# Fitting a minibinder to UTP--glucose-1-phosphate uridylyltransferase

This site on UTP--glucose-1-phosphate uridylyltransferase poses a mixed chemical problem. Its nonpolar side chains favor burial, while its strand backbones and charged groups need polar partners if they are to give up water. All structures and effects described here come from computation, with no experiment behind them.

Target sequence: MRNESLDELDRMMERVNLFYTRQREPKGLGDAVYHAKSFVGDESFALLLGDTITIPGCTAEIIRKYEEFRTSIIAVETVPDEKVSSYGIIKGKHVDGSMHLIEDMVEKPSTDEAPSNMAIIGRYILTPAIFDAIEQTSPGKGGEIQLTDALHIMEKEKMYAYMYRGRRYDIGNKLDWIKANIELSLADDRFNHELEDFLSSAIER

Starting binder: SKRKELEEIIKKVKKDYKGENPIFILDVPLKKRKGEKPTPYRVIIVFYDSESAKFILSQIGTVKGLLFLFFLKLKEVF

Predicted starting complex, target first:
Amino acid sequence: MRNESLDELDRMMERVNLFYTRQREPKGLGDAVYHAKSFVGDESFALLLGDTITIPGCTAEIIRKYEEFRTSIIAVETVPDEKVSSYGIIKGKHVDGSMHLIEDMVEKPSTDEAPSNMAIIGRYILTPAIFDAIEQTSPGKGGEIQLTDALHIMEKEKMYAYMYRGRRYDIGNKLDWIKANIELSLADDRFNHELEDFLSSAIER
Amino acid sequence: SKRKELEEIIKKVKKDYKGENPIFILDVPLKKRKGEKPTPYRVIIVFYDSESAKFILSQIGTVKGLLFLFFLKLKEVF
Repeated sequence: MRNESLDELDRMMERVNLFYTRQREPKGLGDAVYHAKSFVGDESFALLLGDTITIPGCTAEIIRKYEEFRTSIIAVETVPDEKVSSYGIIKGKHVDGSMHLIEDMVEKPSTDEAPSNMAIIGRYILTPAIFDAIEQTSPGKGGEIQLTDALHIMEKEKMYAYMYRGRRYDIGNKLDWIKANIELSLADDRFNHELEDFLSSAIER
Repeated sequence: SKRKELEEIIKKVKKDYKGENPIFILDVPLKKRKGEKPTPYRVIIVFYDSESAKFILSQIGTVKGLLFLFFLKLKEVF
């Protein structure tokens, strides 16, 4: 981590309190979120999956949408048909700009069963109602309590999908990790020109 | 410092990792600064899917690398 980034991290960390817990057994994302119930109390919260990077950042955008709509906001992206089975999939009705009113949700559907190509990308603003919904959720695929299934229980409350149009990297994938580092480094004025020269040379070999 | 507290947690998680899903909770009852709106949200960062967490903690994860991931997440919020 670069010194300027460490200074910025210091400044941001002074504005927050940090707590840590863990899901000791892999019982699904819904169960993992439930471990935060006592910390969240009766407030809305942002949920970020640690294995993804969004460029530009997604969370500030969906926080602004929550301030307008005052309900859960779920970030999505359009994925190719062959990838729908890897994600929670949203069916929505376009409302305005990037916003869609959520009409249905299905966890990891087959291509034939998928209601759309709008895939959840691991950025959420959730209301505390999610915790009761998680309690009511039966174990799904693999015996796990899935967050998408809990969100489906909340479907009677208006919830919106935010269509994210930036770049998303899954850093559990080594190539995506490399791509993300290249992109972030090219955006850094301290060495982007040197990196551009290096990449050009490497490609010409 | 609070960054050092984060570093110590990351070191313990990395040292003792046994396939669990780490959950980091950032309580953002922000101290109001002049001209700034307080952010009313808590931020929860979950390393979901123990294989991804294991890969991140074992393959990418120097302490500095994991701090960089946290830096990116915090930048999304602020």

The 78-residue binder has three helices and two strands. Each design adds binder mutations to the reference, the best design so far, which is initially the starting sequence.

## The first and third helices

What do L6G and L72Y do together? The design scores below the reference. Binder L6 rests against target M13 and L18, which glycine, lacking a side chain, hardly reaches. Binder residue 72 trades target I53 for L184. Lost nonpolar burial is a likely cost, though either mutation could be responsible.

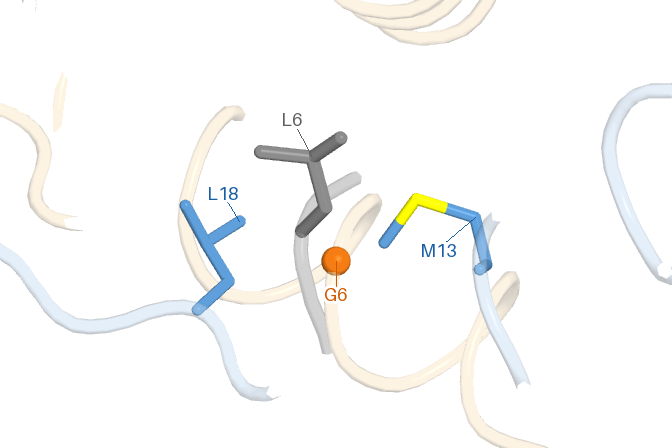
L6G beside target M13 and L18, with the old side chain gray, the new one orange and target residues blue. Only one of the repeated predictions is pictured each time, with dashes for its possible hydrogen bonds; the text follows the consensus of the predictions, so the two can differ.

How do E20D and E76K fare? They come out behind in the prediction. The shorter binder D20 keeps the salt bridge to target R22. Binder E76, however, hydrogen-bonds to target T54 and T59 and pairs with R123, whereas lysine makes only a backbone bond to target G57. Reversing that charge is the likelier problem.

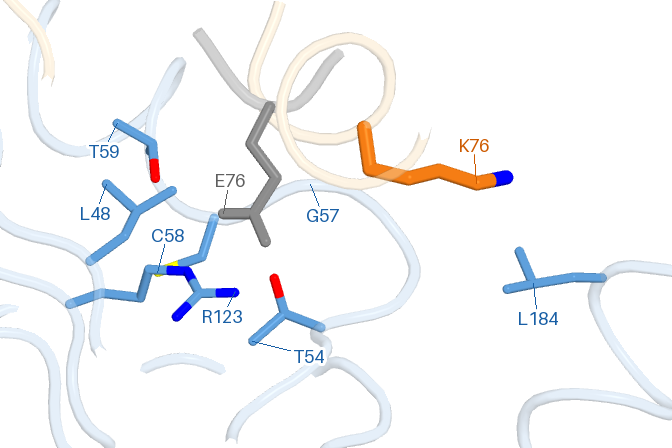
E76K with target T54, G57, T59 and R123.

## The two strands

What follows from V43T and V46Y in strand 2? The design scores level with the reference. Binder T43 gains contact with target V40 and a backbone bond to A46. Binder Y46 touches target G50 but gives up valine's contacts with L29 and L47 and its backbone bonds to L48 and G50. Gains and losses may cancel.

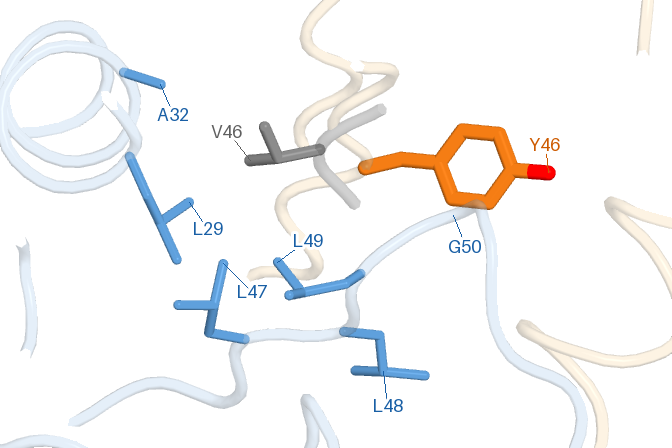
V46Y near target L29, L47, L48 and G50.

What about I23R with F71S? This is a poorer predicted binder. Arginine preserves binder I23's backbone bond to target T21 and its contacts with A32 and H35. The binder's F71 ring spans target M1, S5, E8, L9 and M12, but serine reaches only L9. Uncovering that helix plausibly contributes.

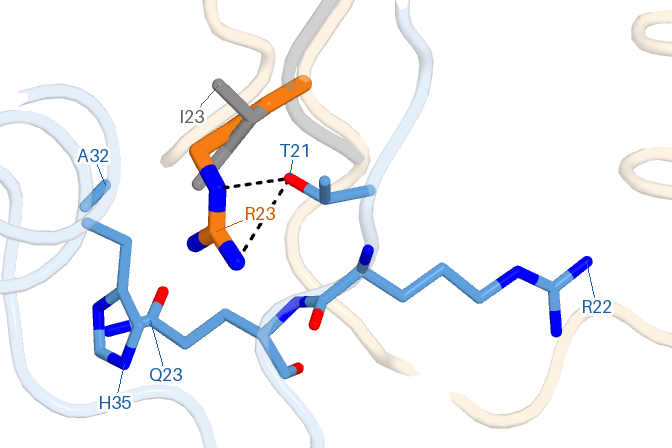
I23R among target T21, R22, Q23, A32 and H35.

Where do I44T and L74R leave the design? It falls far below the reference, and no reliable bound arrangement emerges. In the reference, binder I44 sits among target A36, V40, F45 and L47, and binder L74 meets target M12 and M13. Both mutations bring polarity to greasy surfaces, a plausible cause, although the new contacts cannot be read.

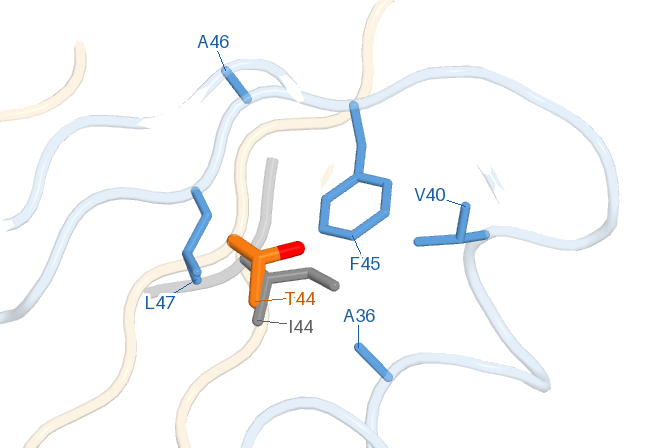
I44T with target A36, V40, F45 and L47.

How does I44Y behave alongside R42K? The predicted standing is essentially unchanged. Binder Y44 still contacts target A36, F45 and L47 and keeps the backbone bonds to A46 and L48. Binder K42 retains the salt bridge to target E43. A large hydrophobic side chain and a positive charge, respectively, seem sufficient here.

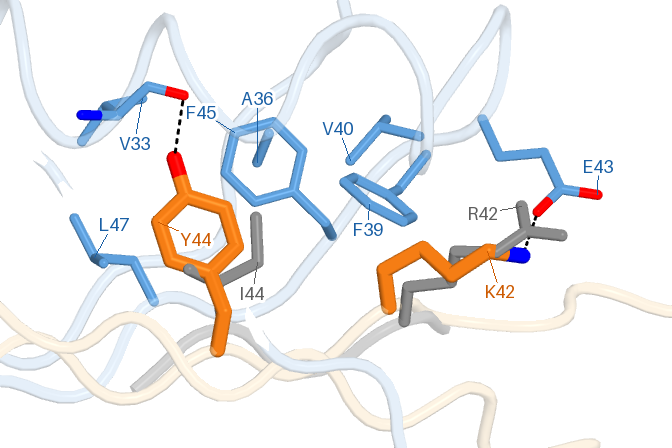
I44Y and R42K near target A36, F39, E43, F45 and L47.

What is the effect of L6A and I23K? The pair is expected to hurt badly. Alanine, like glycine, only grazes target M13 and L18. Binder K23 keeps most of isoleucine's contacts, though its charge may suit the spot beside target A32 poorly. The contacts do not explain why this drop exceeds those with G6 or R23.

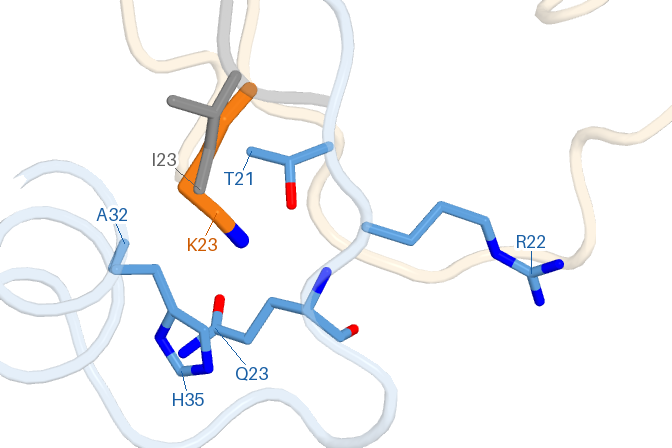
I23K with target T21, A32 and H35.

## Helix contacts and neighboring strands

How do K2R and E76L compare with the reference? They score below it. Binder R2 keeps lysine's hydrogen bonds to target V16 and N17 but leaves M13 and E14. Binder L76 makes no lasting contact. As with K76, the glutamate's bonds to target T54, T59 and R123 vanish, suggesting that this pocket prefers an acid.

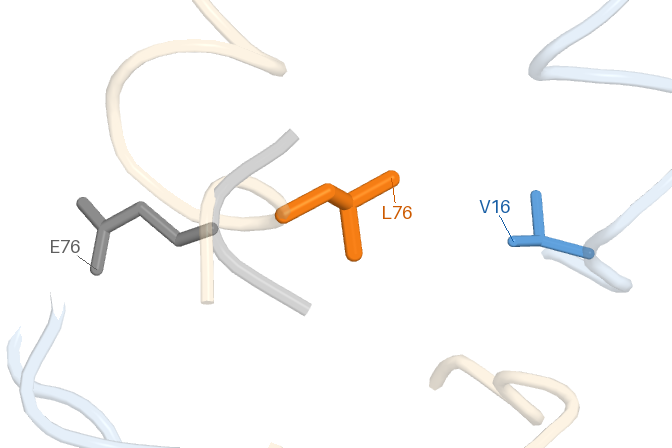
E76L and target V16, with the old binder laid onto the new pose.

What happens with R3E and L6Y? The result is a poorer predicted binder. Binder Y6 still covers target M13 and L18 and adds a hydrogen bond to the V16 backbone. Binder R3 forms a salt bridge with target D10 and touches L6 and L9; glutamate loses all three. Repulsion from target D10 may outweigh the new bond.

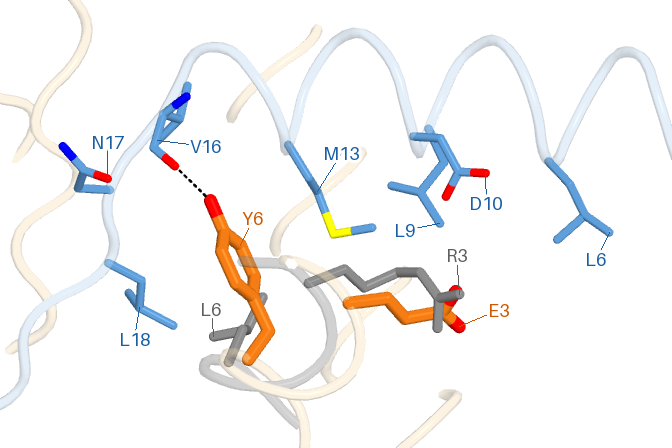
L6Y and R3E near target L9, D10, M13, V16 and L18.

What do F71Y and V77L bring to helix 3? The design comes out ahead in the prediction and becomes the reference, carrying both mutations forward. Binder Y71 preserves phenylalanine's contacts along the target helix, while its hydroxyl can hydrogen-bond to target E8. Binder L77 settles against target T59, which valine only brushes. Either could supply the gain. Elsewhere, binder K32 now meets target E67.

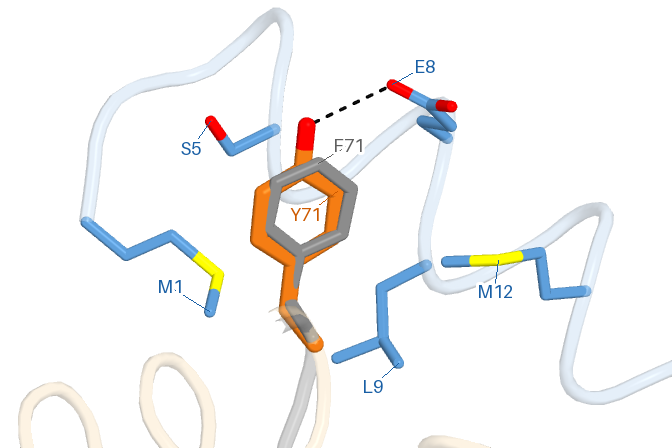
F71Y against target M1, S5, E8, L9 and M12.

What comes of R3K and K32S? This design scores below the new reference. Binder K3 stays against target L9, D10 and M13, but the salt bridge to D10 disappears, so positive charge alone may not replace arginine's geometry. The short binder S32 also loses target E67, leaving two possible causes.

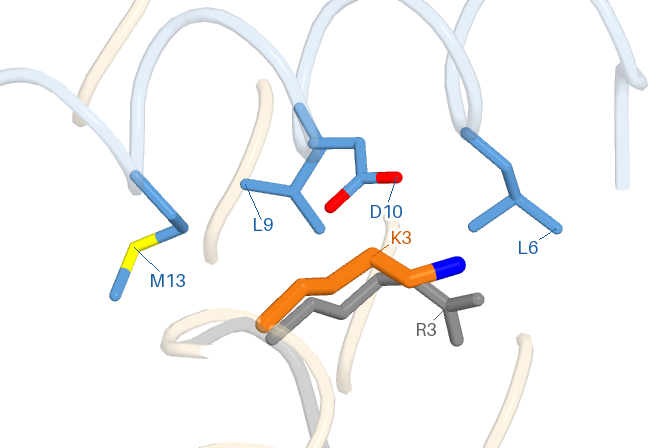
R3K with target L6, L9, D10 and M13.

How do I23F and Y71L perform? They are expected to hurt. Binder F23 keeps its backbone bond to target T21 but loses A32 and H35. Binder L71 gives up target M12 and the hydrogen bond to E8. Both remain hydrophobic, so shape and hydrogen bonding appear to matter beyond greasiness.

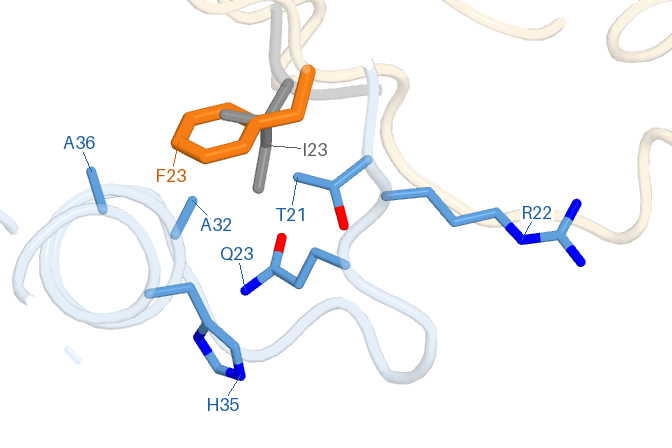
I23F near target T21, R22, A32 and H35.

What if R3Q accompanies R42Q? The design comes out far behind in the prediction. Binder Q3 scarcely meets target D10 and forms no salt bridge. Binder Q42 keeps its hydrogen bonds to the target's F39 and A46 backbone but loses contact with V40 and F45. Glutamine is shorter than arginine and uncharged, which could cost at both positions.

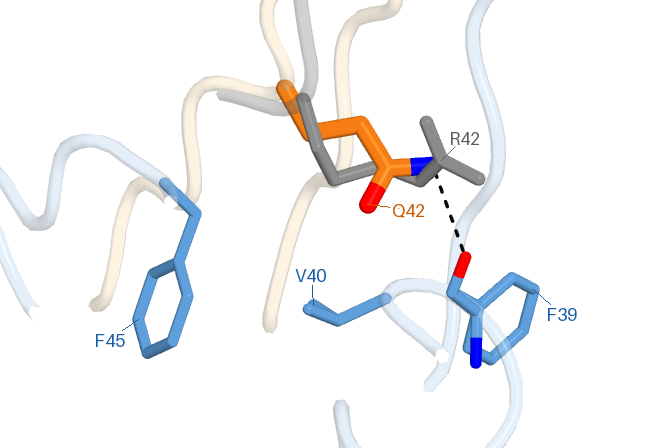
R42Q beside target F39, V40 and F45.

## Strand 1, the loops and helix surfaces

Where do D27I and P40Q place the design? It scores above the reference and replaces it, with both mutations kept. Binder D27 makes a backbone bond to target N17, whereas I27 nestles among target V33, A36, F45 and L47. Binder Q40 reaches target R15, where proline has no stable partner.

The modelled binder also rearranges, and its strands exchange partners. Strand 1 now runs along target S44 to G50, and strand 2 along target R15 to Q23. Binder I27 thus takes over much of the patch that binder I44 covered. An isoleucine should suit that surface better than an aspartate, but neither mutation is tested alone.

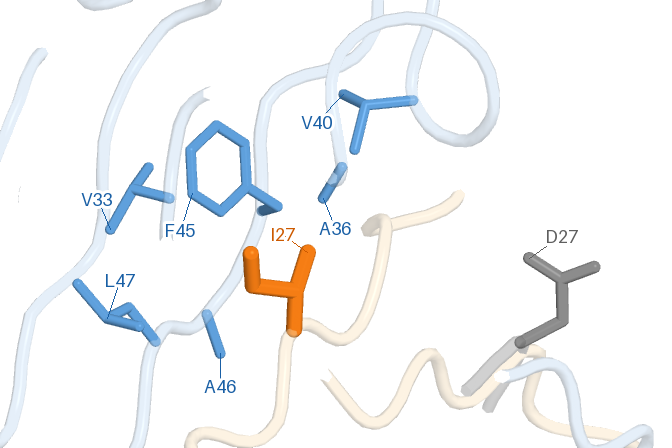
D27I with target V33, A36, F45 and L47, the old binder laid onto the new pose.

What do I27L and I60L change? The design scores about the same as the reference, which stays. Binder L27 exchanges target V33 for V40 while keeping A36, F45 and L47. Binder L60 lies against target W177 as isoleucine does. Both sites seem to accept either branching pattern.

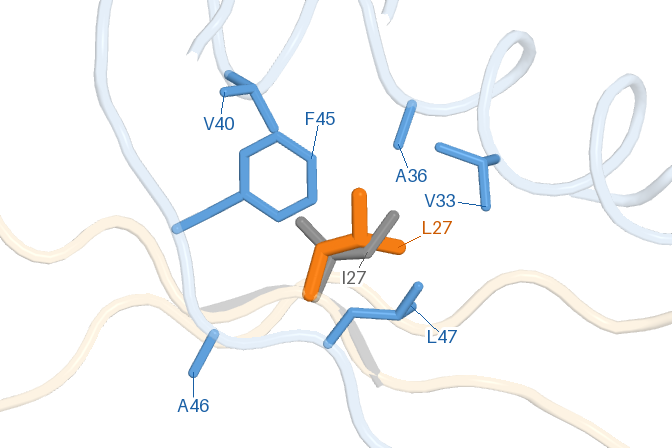
I27L among target V33, A36, V40, F45 and L47.

How do I9V and K31S turn out? The prediction is a near tie, so neither is kept. The smaller binder V9 still reaches target Y20, and binder residue 31 has no persistent partner as lysine or serine. Little is at stake in these contacts, which fits the outcome.

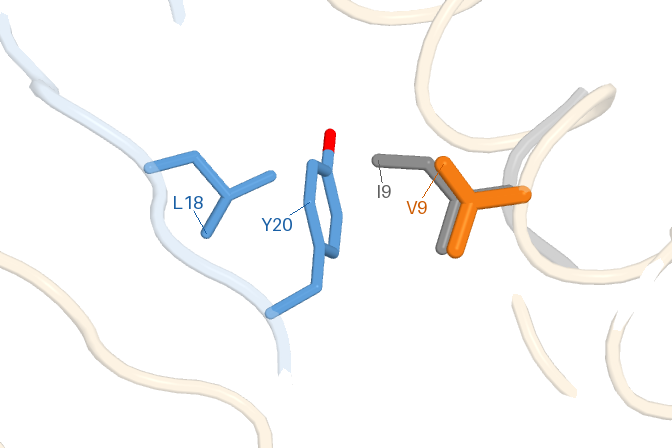
I9V beside target L18 and Y20.

What is the result of K75R and F78Y? They leave the predicted standing much as it is, and the reference remains. Binder R75 and Y78 both stay against target M12, although the tyrosine loses phenylalanine's contact with target R15. These conservative changes appear to cover the methionine equally well.

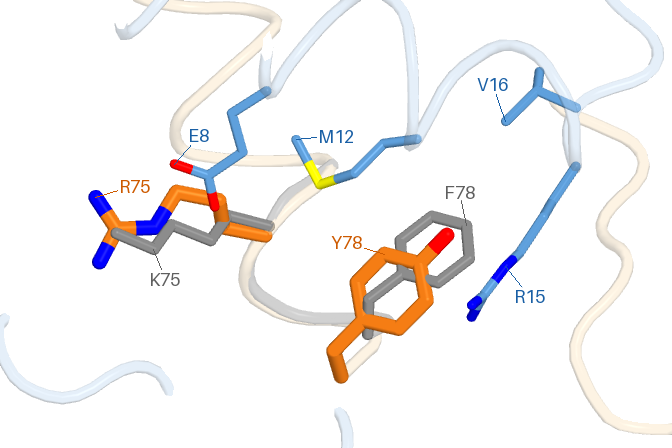
F78Y and K75R near target E8, M12, R15 and V16.

## The whole interface

The best design carries D27I, P40Q, F71Y and V77L. It scores far above the starting binder, and its interface is predicted with confidence.

Final binder: SKRKELEEIIKKVKKDYKGENPIFILIVPLKKRKGEKPTQYRVIIVFYDSESAKFILSQIGTVKGLLFLFYLKLKELF

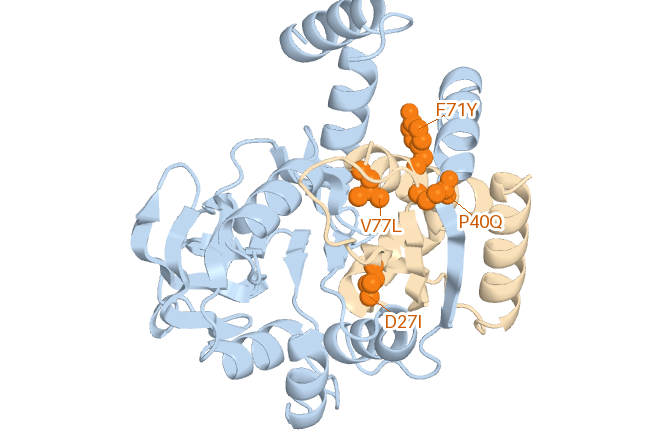
The final complex, with the target pale blue, the binder pale orange and side chains that differ from the start as orange spheres.

Because the mutations come in pairs, preferences at single positions are inferences. The predictions favor two binder strands hydrogen-bonded to the target's backbone, with hydrophobic side chains over the neighboring surface. Isoleucine or leucine serves at binder position 27, facing target A36, F45 and L47, and at binder position 60, facing target W177.

Along the target's first helix, they favor binder R3 opposite D10, a substantial hydrophobic residue at binder position 6 over M13 and L18, and binder Y71, which combines broad ring contact with a hydrogen bond to E8. Binder position 76 appears to need an acid for target T54, T59 and R123. Binder positions 9, 31, 75 and 78 tolerate the modest substitutions tried.

The predictions argue against shrinking binder residues 6 or 71, replacing R3 or E76, and putting polar groups on greasy patches such as the one under binder L74. Lessons from binder positions 23, 44 and 46 belong to the earlier strand arrangement and may not transfer to the final one.